The target was a bacterial DUF6883 domain-containing protein.

Target sequence: MRLPHAERASVDIRKLRDYALNPAHARGRHKARVFESALGLTQADAQELQTALLTAARLYDAVLGEADEHGQRFVIEFEMERKSKRAIIRSGWIIRKGENFARLASCYIVD

Starting minibinder sequence: QRFTEEEVAELLKFIEEYFQDTPEELAFYEALKDADPSSVKEDPAPNGNGIYYVVDAEGNEYVLEA

This is the structural model for those sequences.
Amino acid sequence: MRLPHAERASVDIRKLRDYALNPAHARGRHKARVFESALGLTQADAQELQTALLTAARLYDAVLGEADEHGQRFVIEFEMERKSKRAIIRSGWIIRKGENFARLASCYIVD
Amino acid sequence: QRFTEEEVAELLKFIEEYFQDTPEELAFYEALKDADPSSVKEDPAPNGNGIYYVVDAEGNEYVLEA
């Protein structure tokens, strides 16, 4: 199924710039290392990754995830190609109760 | 390796900022607020995800994959 209201999807760039692509982050640095080795994405590329995630939300099918008191979850996996490298990105999304759009919850390279 | 009180406080702020959207994340956060720092562990996943563990006073283990 497609992500509901995909054109309204939200990706907080701080989750990318300050965590997932931040090699200095105590907890995010492992993700940052994998993004760099797999696709050459660095912290300076946070907006490019944000755009890719927003584009993927509109173009790819989502797998329905768990629903609970916080909201309904979705998973979107998609391939990203960059500088002759290819990798699969797994992104987790949540539509929180009382909201009508999905927020990026997580993203990482899958093996 | 063992977390210090300061490192636990930093982890709490991190979770408050980025990881309060799922029941697992909320349960981990609630357990972490009262945790002994010695019960907190970090284990990097093979794909670069961080995995965090905390044990509450009753011995229940909570897991967060970041």
């Amino acid at each position: 199924m497609r992500l509901p209201h995909a054109e309204r999807a939200s990706v907080d760039i701080r989750k990318l710039r300050d965590y997932a692509l931040n090699p200095a982050h105590a907890r995010g640095r492992h993700k940052a290392r994998v993004f760099e080795s797999a696709l050459g994405l660095t912290q300076a590329d946070a907006q490019e990754l944000q755009t890719a995630l927003l584009t993927a939300a509109r173009l790819y099918d989502a797998v329905l995830g768990e629903a609970d008191e916080h909201g309904q979850r979705f998973v979107i996996e998609f391939e990203m190609e960059r500088k002759s490298k290819r990798a699969i990105i797994r992104s987790g999304w949540i539509i929180r109760k009382g909201e009508n759009f999905a927020r990026l919850a997580s993203c990482y390279i899958v093996d | 390796q063992r977390f210090t009180e300061e490192e636990v406080a930093e982890l709490l702020k991190f979770i408050e900022e980025y990881f309060q959207d799922t029941p697992e994340e909320l349960a981990f956060y609630e357990a972490l607020k009262d945790a002994d720092p010695s019960s907190v562990k970090e284990d990097p996943a093979p794909n670069g995800n961080g995995i965090y563990y905390v044990v509450d006073a009753e011995g229940n283990e909570y897991v967060l994959e970041a």

All structures and changes in binding described here were computed, not measured.

The first candidate carried F14Y in helix 1 of the binder, where Phe14 packed against target Tyr19, His25 and Arg27. After this mutation, the predicted affinity was lower, and the starting design remained the parent sequence. The complex could not be modelled with confidence, so the new contacts were unknown. One possibility was that the added hydroxyl found no room or no polar partner at this site.

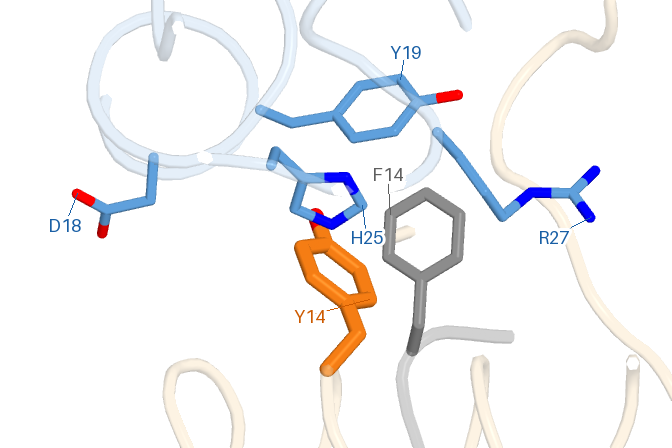
F14Y is shown with target Asp18, Tyr19, His25 and Arg27, with the old side chain in gray, the new one in orange and target residues in blue. Only one of the repeated predictions is pictured each time, with dashes for its possible hydrogen bonds; some don't hold up in repeat predictions, and the text doesn't count them.

Y18F removed the hydroxyl from binder Tyr18, a helix 1 residue that lay against target Arg14 and made a backbone hydrogen bond to Lys15. Modelled engagement of the target intensified, and this candidate became the parent sequence. Phe18 kept the backbone bond and packed against target Lys15, Asp18 and Tyr19, although binder Ala66 lost a backbone hydrogen bond to target Lys31. Without a hydroxyl to solvate, the ring may have settled more easily against the nonpolar parts of these side chains.

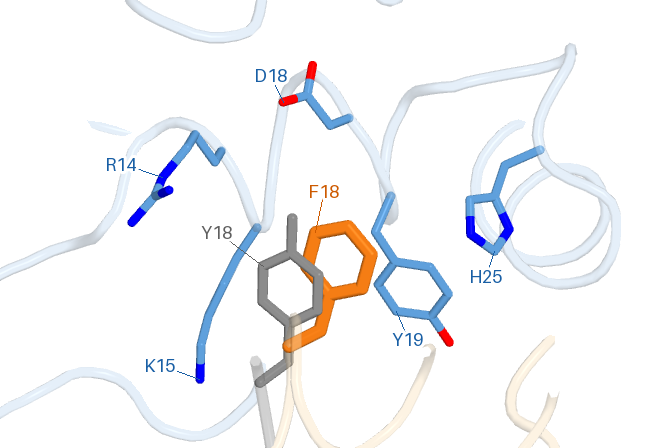
Y18F is shown with target Arg14, Lys15, Asp18, Tyr19 and His25.

In helix 2, E24N replaced a binder glutamate that formed a salt bridge with target Arg73 but also lay near the like-charged Glu66. The prediction pointed to a probable loss in affinity, and the mutation was not kept. Asn24 only grazed Arg73, and packing against that arginine passed from binder Pro23 to Thr22. The salt bridge was apparently worth more than any relief from repulsion offered by the shorter, neutral amide.

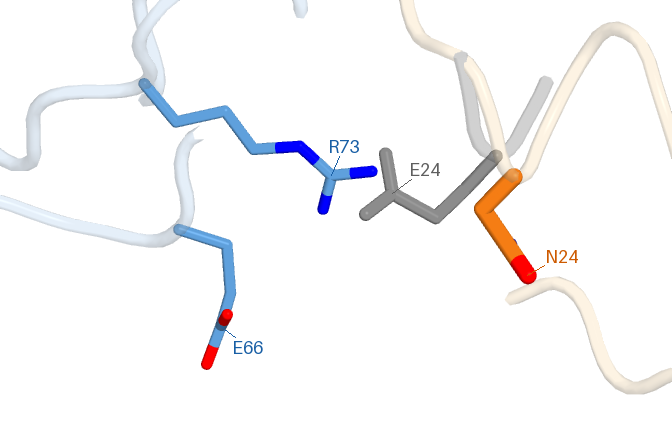
E24N is shown with target Glu66 and Arg73.

Y52N altered strand 2 of the binder, where Tyr52 both packed against target Arg27 and hydrogen-bonded to it. This candidate was predicted to bind far less tightly than the parent sequence and was discarded. No reliable binding mode emerged. Aromatic rings pair well with the flat, charged end of arginine, and asparagine could have supplied neither that surface nor the same reach. The ring may also have supported the binder's own fold.

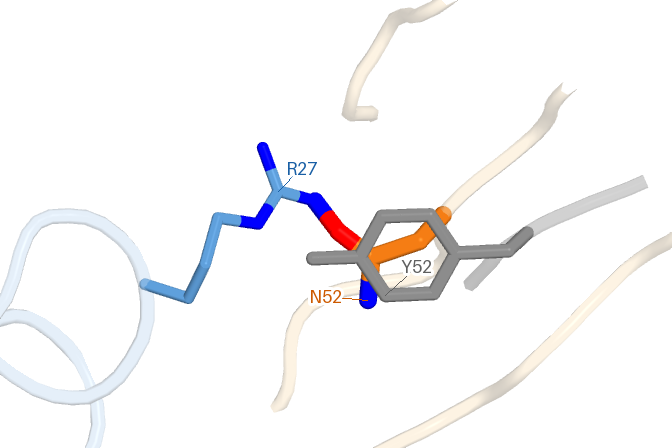
Y52N is shown with target Arg27.

P44I changed a proline in binder strand 1 that had no consistent contact with the target. After the mutation, the computed affinity was higher, and Y18F/P44I became the parent sequence. Ile44 packed against target His30, and binder Asp21 gained a salt bridge with target Arg103. Isoleucine probably helped by offering a nonpolar surface to the histidine ring, and its branched side chain also suits a strand better than proline does.

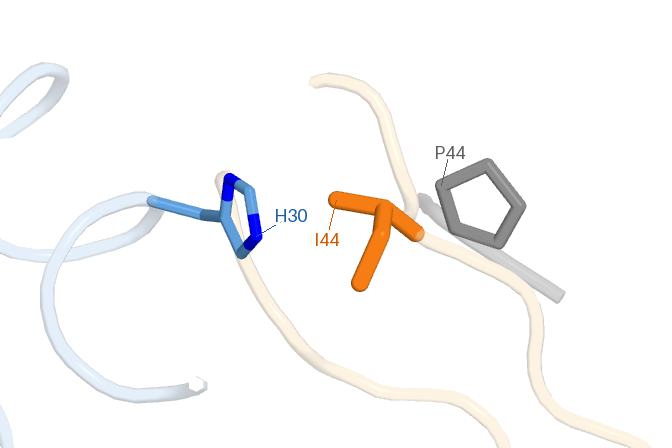
P44I is shown with target His30.

F14I returned to binder Phe14 and its packing against target Tyr19, His25 and Arg27. Predicted engagement of the target strengthened, making F14I/Y18F/P44I the parent sequence. Ile14 retained all three partners. Elsewhere, binder Phe3 came to rest on target Arg27, Gly48 formed a backbone-to-backbone hydrogen bond with target Lys31, and Asn49 packed against the same lysine, while Tyr52 lost its hydrogen bond to Arg27. Together with F14Y, this suggested that a compact, nonpolar side chain here let the surrounding interface seat better.

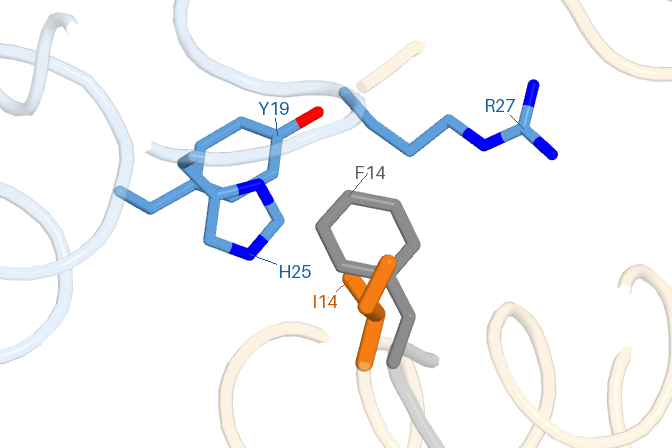
F14I is shown with target Tyr19, His25 and Arg27.

E7W introduced a large aromatic residue into helix 1, where binder Glu7 made only marginal contact with target Arg27. The likely result, as modelled, was a loss in affinity, and the parent sequence was retained. Trp7 did pack against Arg27, and binder Pro23 gained contact with target Ile94, but Phe3 left Arg27 and Asn49 no longer packed on target Lys31. The indole may simply have displaced an existing partner of the arginine while removing a favorable negative charge nearby.

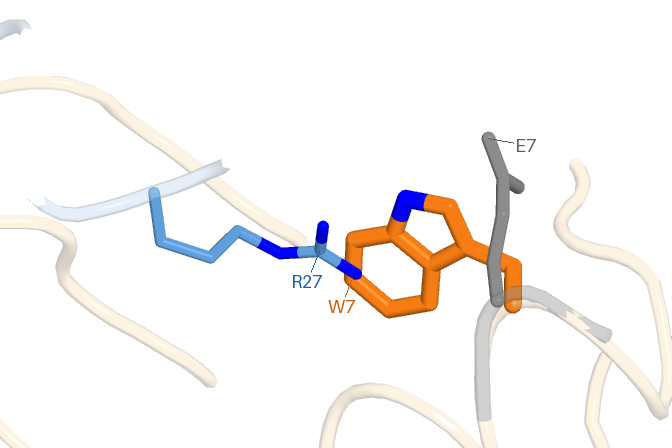
E7W is shown with target Arg27.

F19W enlarged binder Phe19, which sat in the loop after helix 1 and packed against target Tyr19. The candidate was expected to bind less tightly than the parent sequence and was set aside. Trp19 still met the tyrosine, but binder Ala66 lost its backbone hydrogen bond to that residue, and Gly48 and Asn49 lost their backbone bond and packing, respectively, with target Lys31. The larger ring may have shifted the binder enough to disturb these contacts.

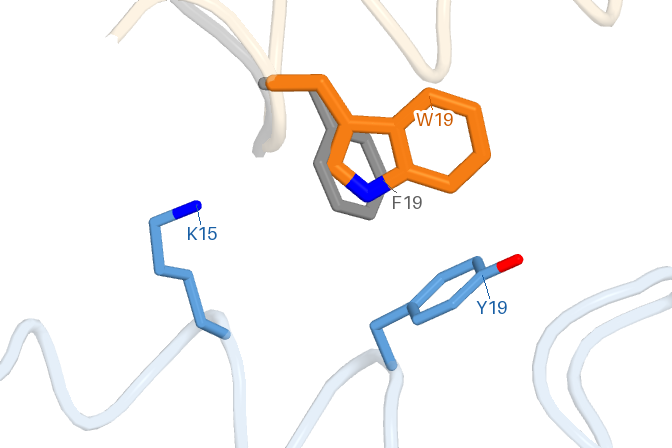
F19W is shown with target Lys15 and Tyr19.

F19I placed a branched aliphatic side chain at the same loop position, in place of the phenyl ring that lay against target Tyr19. The predicted affinity was then much lower, and the mutation was not adopted. Ile19 still packed against the tyrosine, but the backbone hydrogen bond from binder Ala66 to it was lost. Hydrophobicity alone thus seemed insufficient, and a flat ring probably matched the tyrosine better.

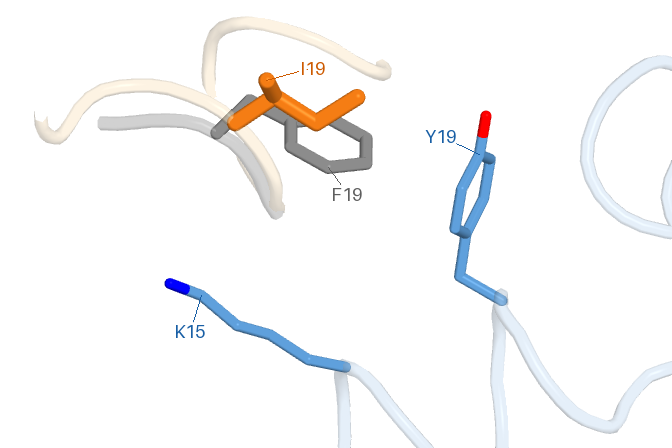
F19I is shown with target Lys15 and Tyr19.

P23K exchanged a proline in binder helix 2 that packed against target His70 and Arg73. Computed engagement of the target persisted essentially unchanged, so the parent sequence stood. Lys23 lay along target Asp68, Glu69 and His70 and formed a salt bridge with Glu69, while binder Thr22 moved from target Ile94 to Arg73. Lysine suited this acidic patch, but the new ion pair may have only offset the loss of proline's rigidity and packing.

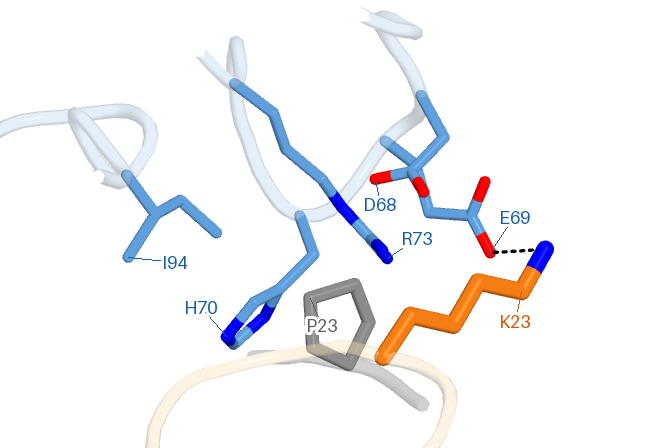
P23K is shown with target Asp68, Glu69, His70, Arg73 and Ile94.

G48K added a long, charged side chain to strand 2, where the backbone of binder Gly48 hydrogen-bonded to that of target Lys31. The prediction indicated a large loss in affinity, and the candidate was dropped. Lys48 packed against target His30 and Val34, but the backbone bond disappeared, as did Asn49 packing on Lys31 and the salt bridge from binder Glu10 to target Arg27. Glycine probably permitted a close approach of the two main chains, and extra positive charge may also have been unwelcome on this basic surface.

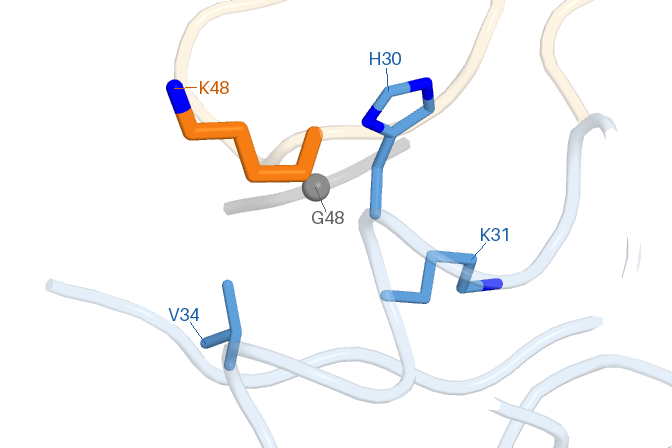
G48K is shown with target His30, Lys31 and Val34.

P46A replaced a binder loop proline that scarcely reached target Val34. This candidate was predicted to bind about as tightly as the parent sequence, which was kept. Ala46 made similarly faint contact with the valine, consistent with a peripheral position. Binder Asn49 again lost its packing on target Lys31, which suggested that this contact contributed little by itself.

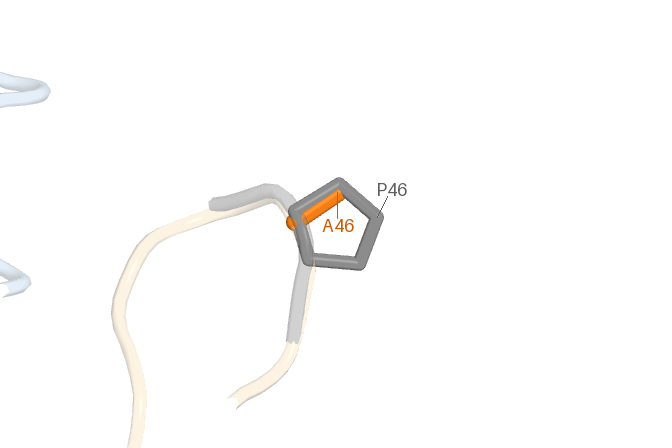
The P46A site is shown, with no target residue near enough to be drawn.

F19V substituted a small branched side chain for binder Phe19, the loop residue resting on target Tyr19. After this mutation, the modelled affinity was far lower, and phenylalanine was retained. Val19 had no stable contact with the target, and binder Asn49 packing on target Lys31 was absent. Valine was presumably too short to reach the tyrosine. Across the replacements at this position, an aromatic ring appeared to matter most, with phenylalanine fitting better than tryptophan.

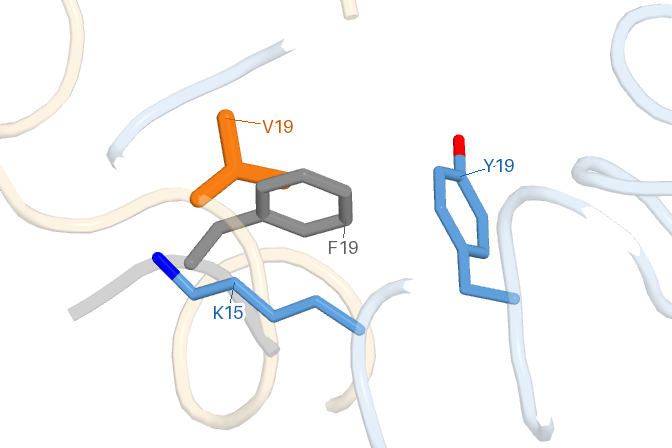
F19V is shown with target Lys15 and Tyr19.

A66V enlarged the binder's C-terminal alanine, whose backbone hydrogen-bonded to target Tyr19. Predicted engagement of the target held steady, and the mutation was not carried forward. Val66 preserved the bond, while binder Asn49 packing on target Lys31 was lost. Because the terminal contact ran through the main chain, a modestly larger side chain probably made little difference.

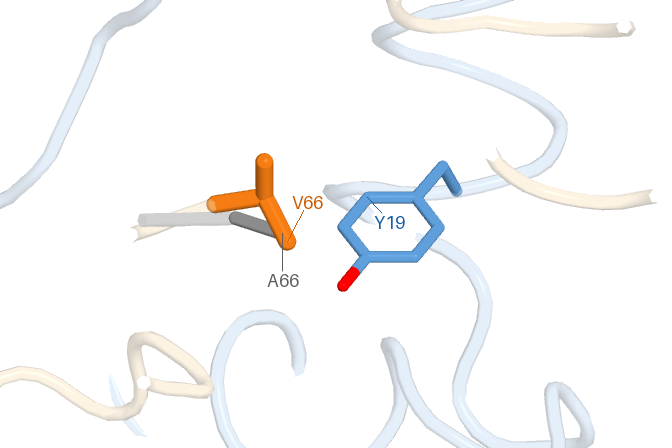
A66V is shown with target Tyr19.

Q20G removed the side chain of binder Gln20, a loop residue that made a backbone hydrogen bond to target Arg96. A loss in affinity was the probable outcome according to the prediction, and the parent sequence was unchanged. Gly20 kept the bond, and only the apparently dispensable Asn49–Lys31 packing between binder and target was lost. The contacts therefore did not explain the result, although glycine may have made the loop too flexible.

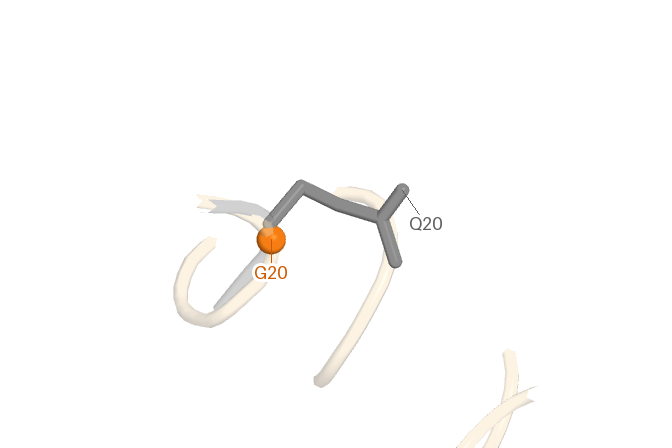
The Q20G site is shown, without any target residue in drawing range.

P23S put a small polar residue in helix 2, in place of the binder proline that contacted target His70 and Arg73. The candidate was expected to bind roughly as tightly as the parent sequence and did not replace it. Ser23 hydrogen-bonded to target Asp68 and Arg73 and packed against His70, which also gained a backbone hydrogen bond from binder Asp21 and packing from Leu26. However, binder Gln20 lost its bond to target Arg96, and Thr22 left target Ile94. As with P23K, gains and losses seemed to cancel.

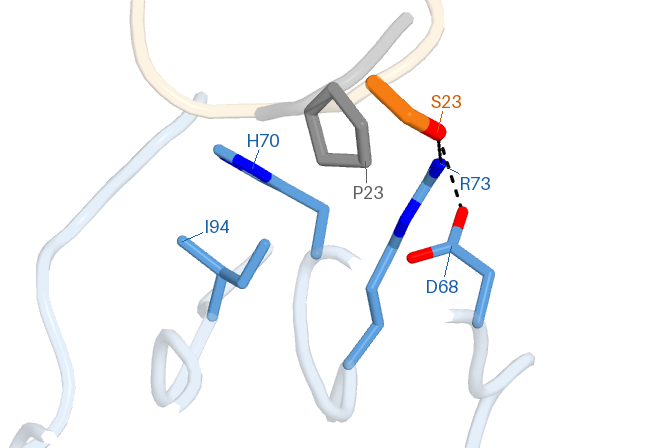
P23S is shown with target Asp68, His70, Arg73 and Ile94.

D21K reversed the charge of binder Asp21, a loop residue that formed a salt bridge with target Lys15, made a backbone hydrogen bond to Arg96 and packed against Ala105. After the reversal, the computed affinity was much lower, and the mutation was rejected. No confident arrangement of the complex was obtained. Lysine most likely turned attraction into repulsion in a region bordered by target Lys15, Arg96 and Arg103.

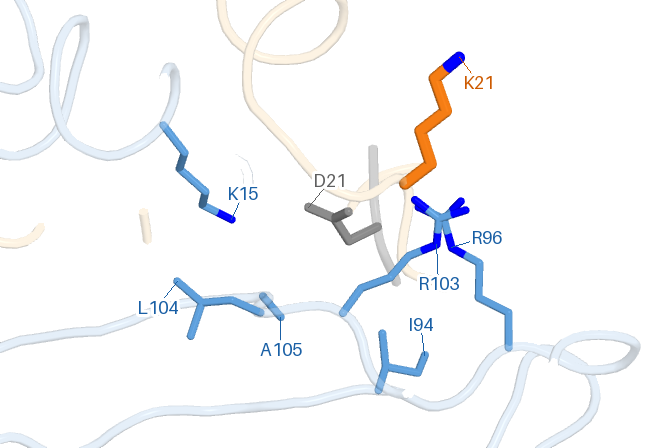
D21K is shown with target Lys15, Ile94, Arg96, Arg103, Leu104 and Ala105.

The best design overall was F14I/Y18F/P44I, which had a confidently modelled interface and was predicted to bind far better than the starting design.

Final minibinder sequence: QRFTEEEVAELLKIIEEFFQDTPEELAFYEALKDADPSSVKEDIAPNGNGIYYVVDAEGNEYVLEA

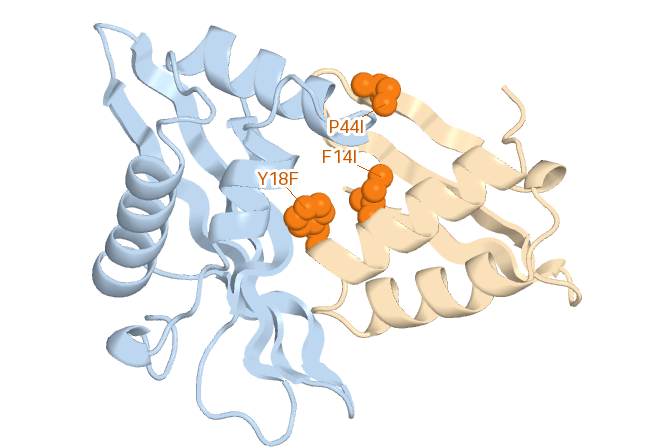
The whole final complex is shown with the target in pale blue, the binder in pale orange and the side chains that differ from the start as orange spheres.

The predictions favored a nonpolar binder core around target Tyr19, with compact isoleucine at position 14 and phenylalanine at positions 18 and 19, together with isoleucine at position 44 against target His30. They also favored acidic residues facing the target's basic side chains: binder Asp21 paired with Lys15 and Glu24 with Arg73. Binder Glu10 and Glu42 paired with target Arg27 in the final model, although neither was tested. Glycine was preferred to lysine at position 48, beside the backbone of target Lys31, and tyrosine to asparagine at position 52, even though Tyr52 was not among the final contacts.

Binder positions 23, 46 and 66 tolerated the mutations tried, and added contacts alone did not ensure a predicted gain. The predictions argued against tyrosine at positions 14 and 18, tryptophan at 7 and 19, branched aliphatic residues at 19, glycine at 20, loss of the charge at 24, and lysine at 21 or 48, where the target was already positively charged.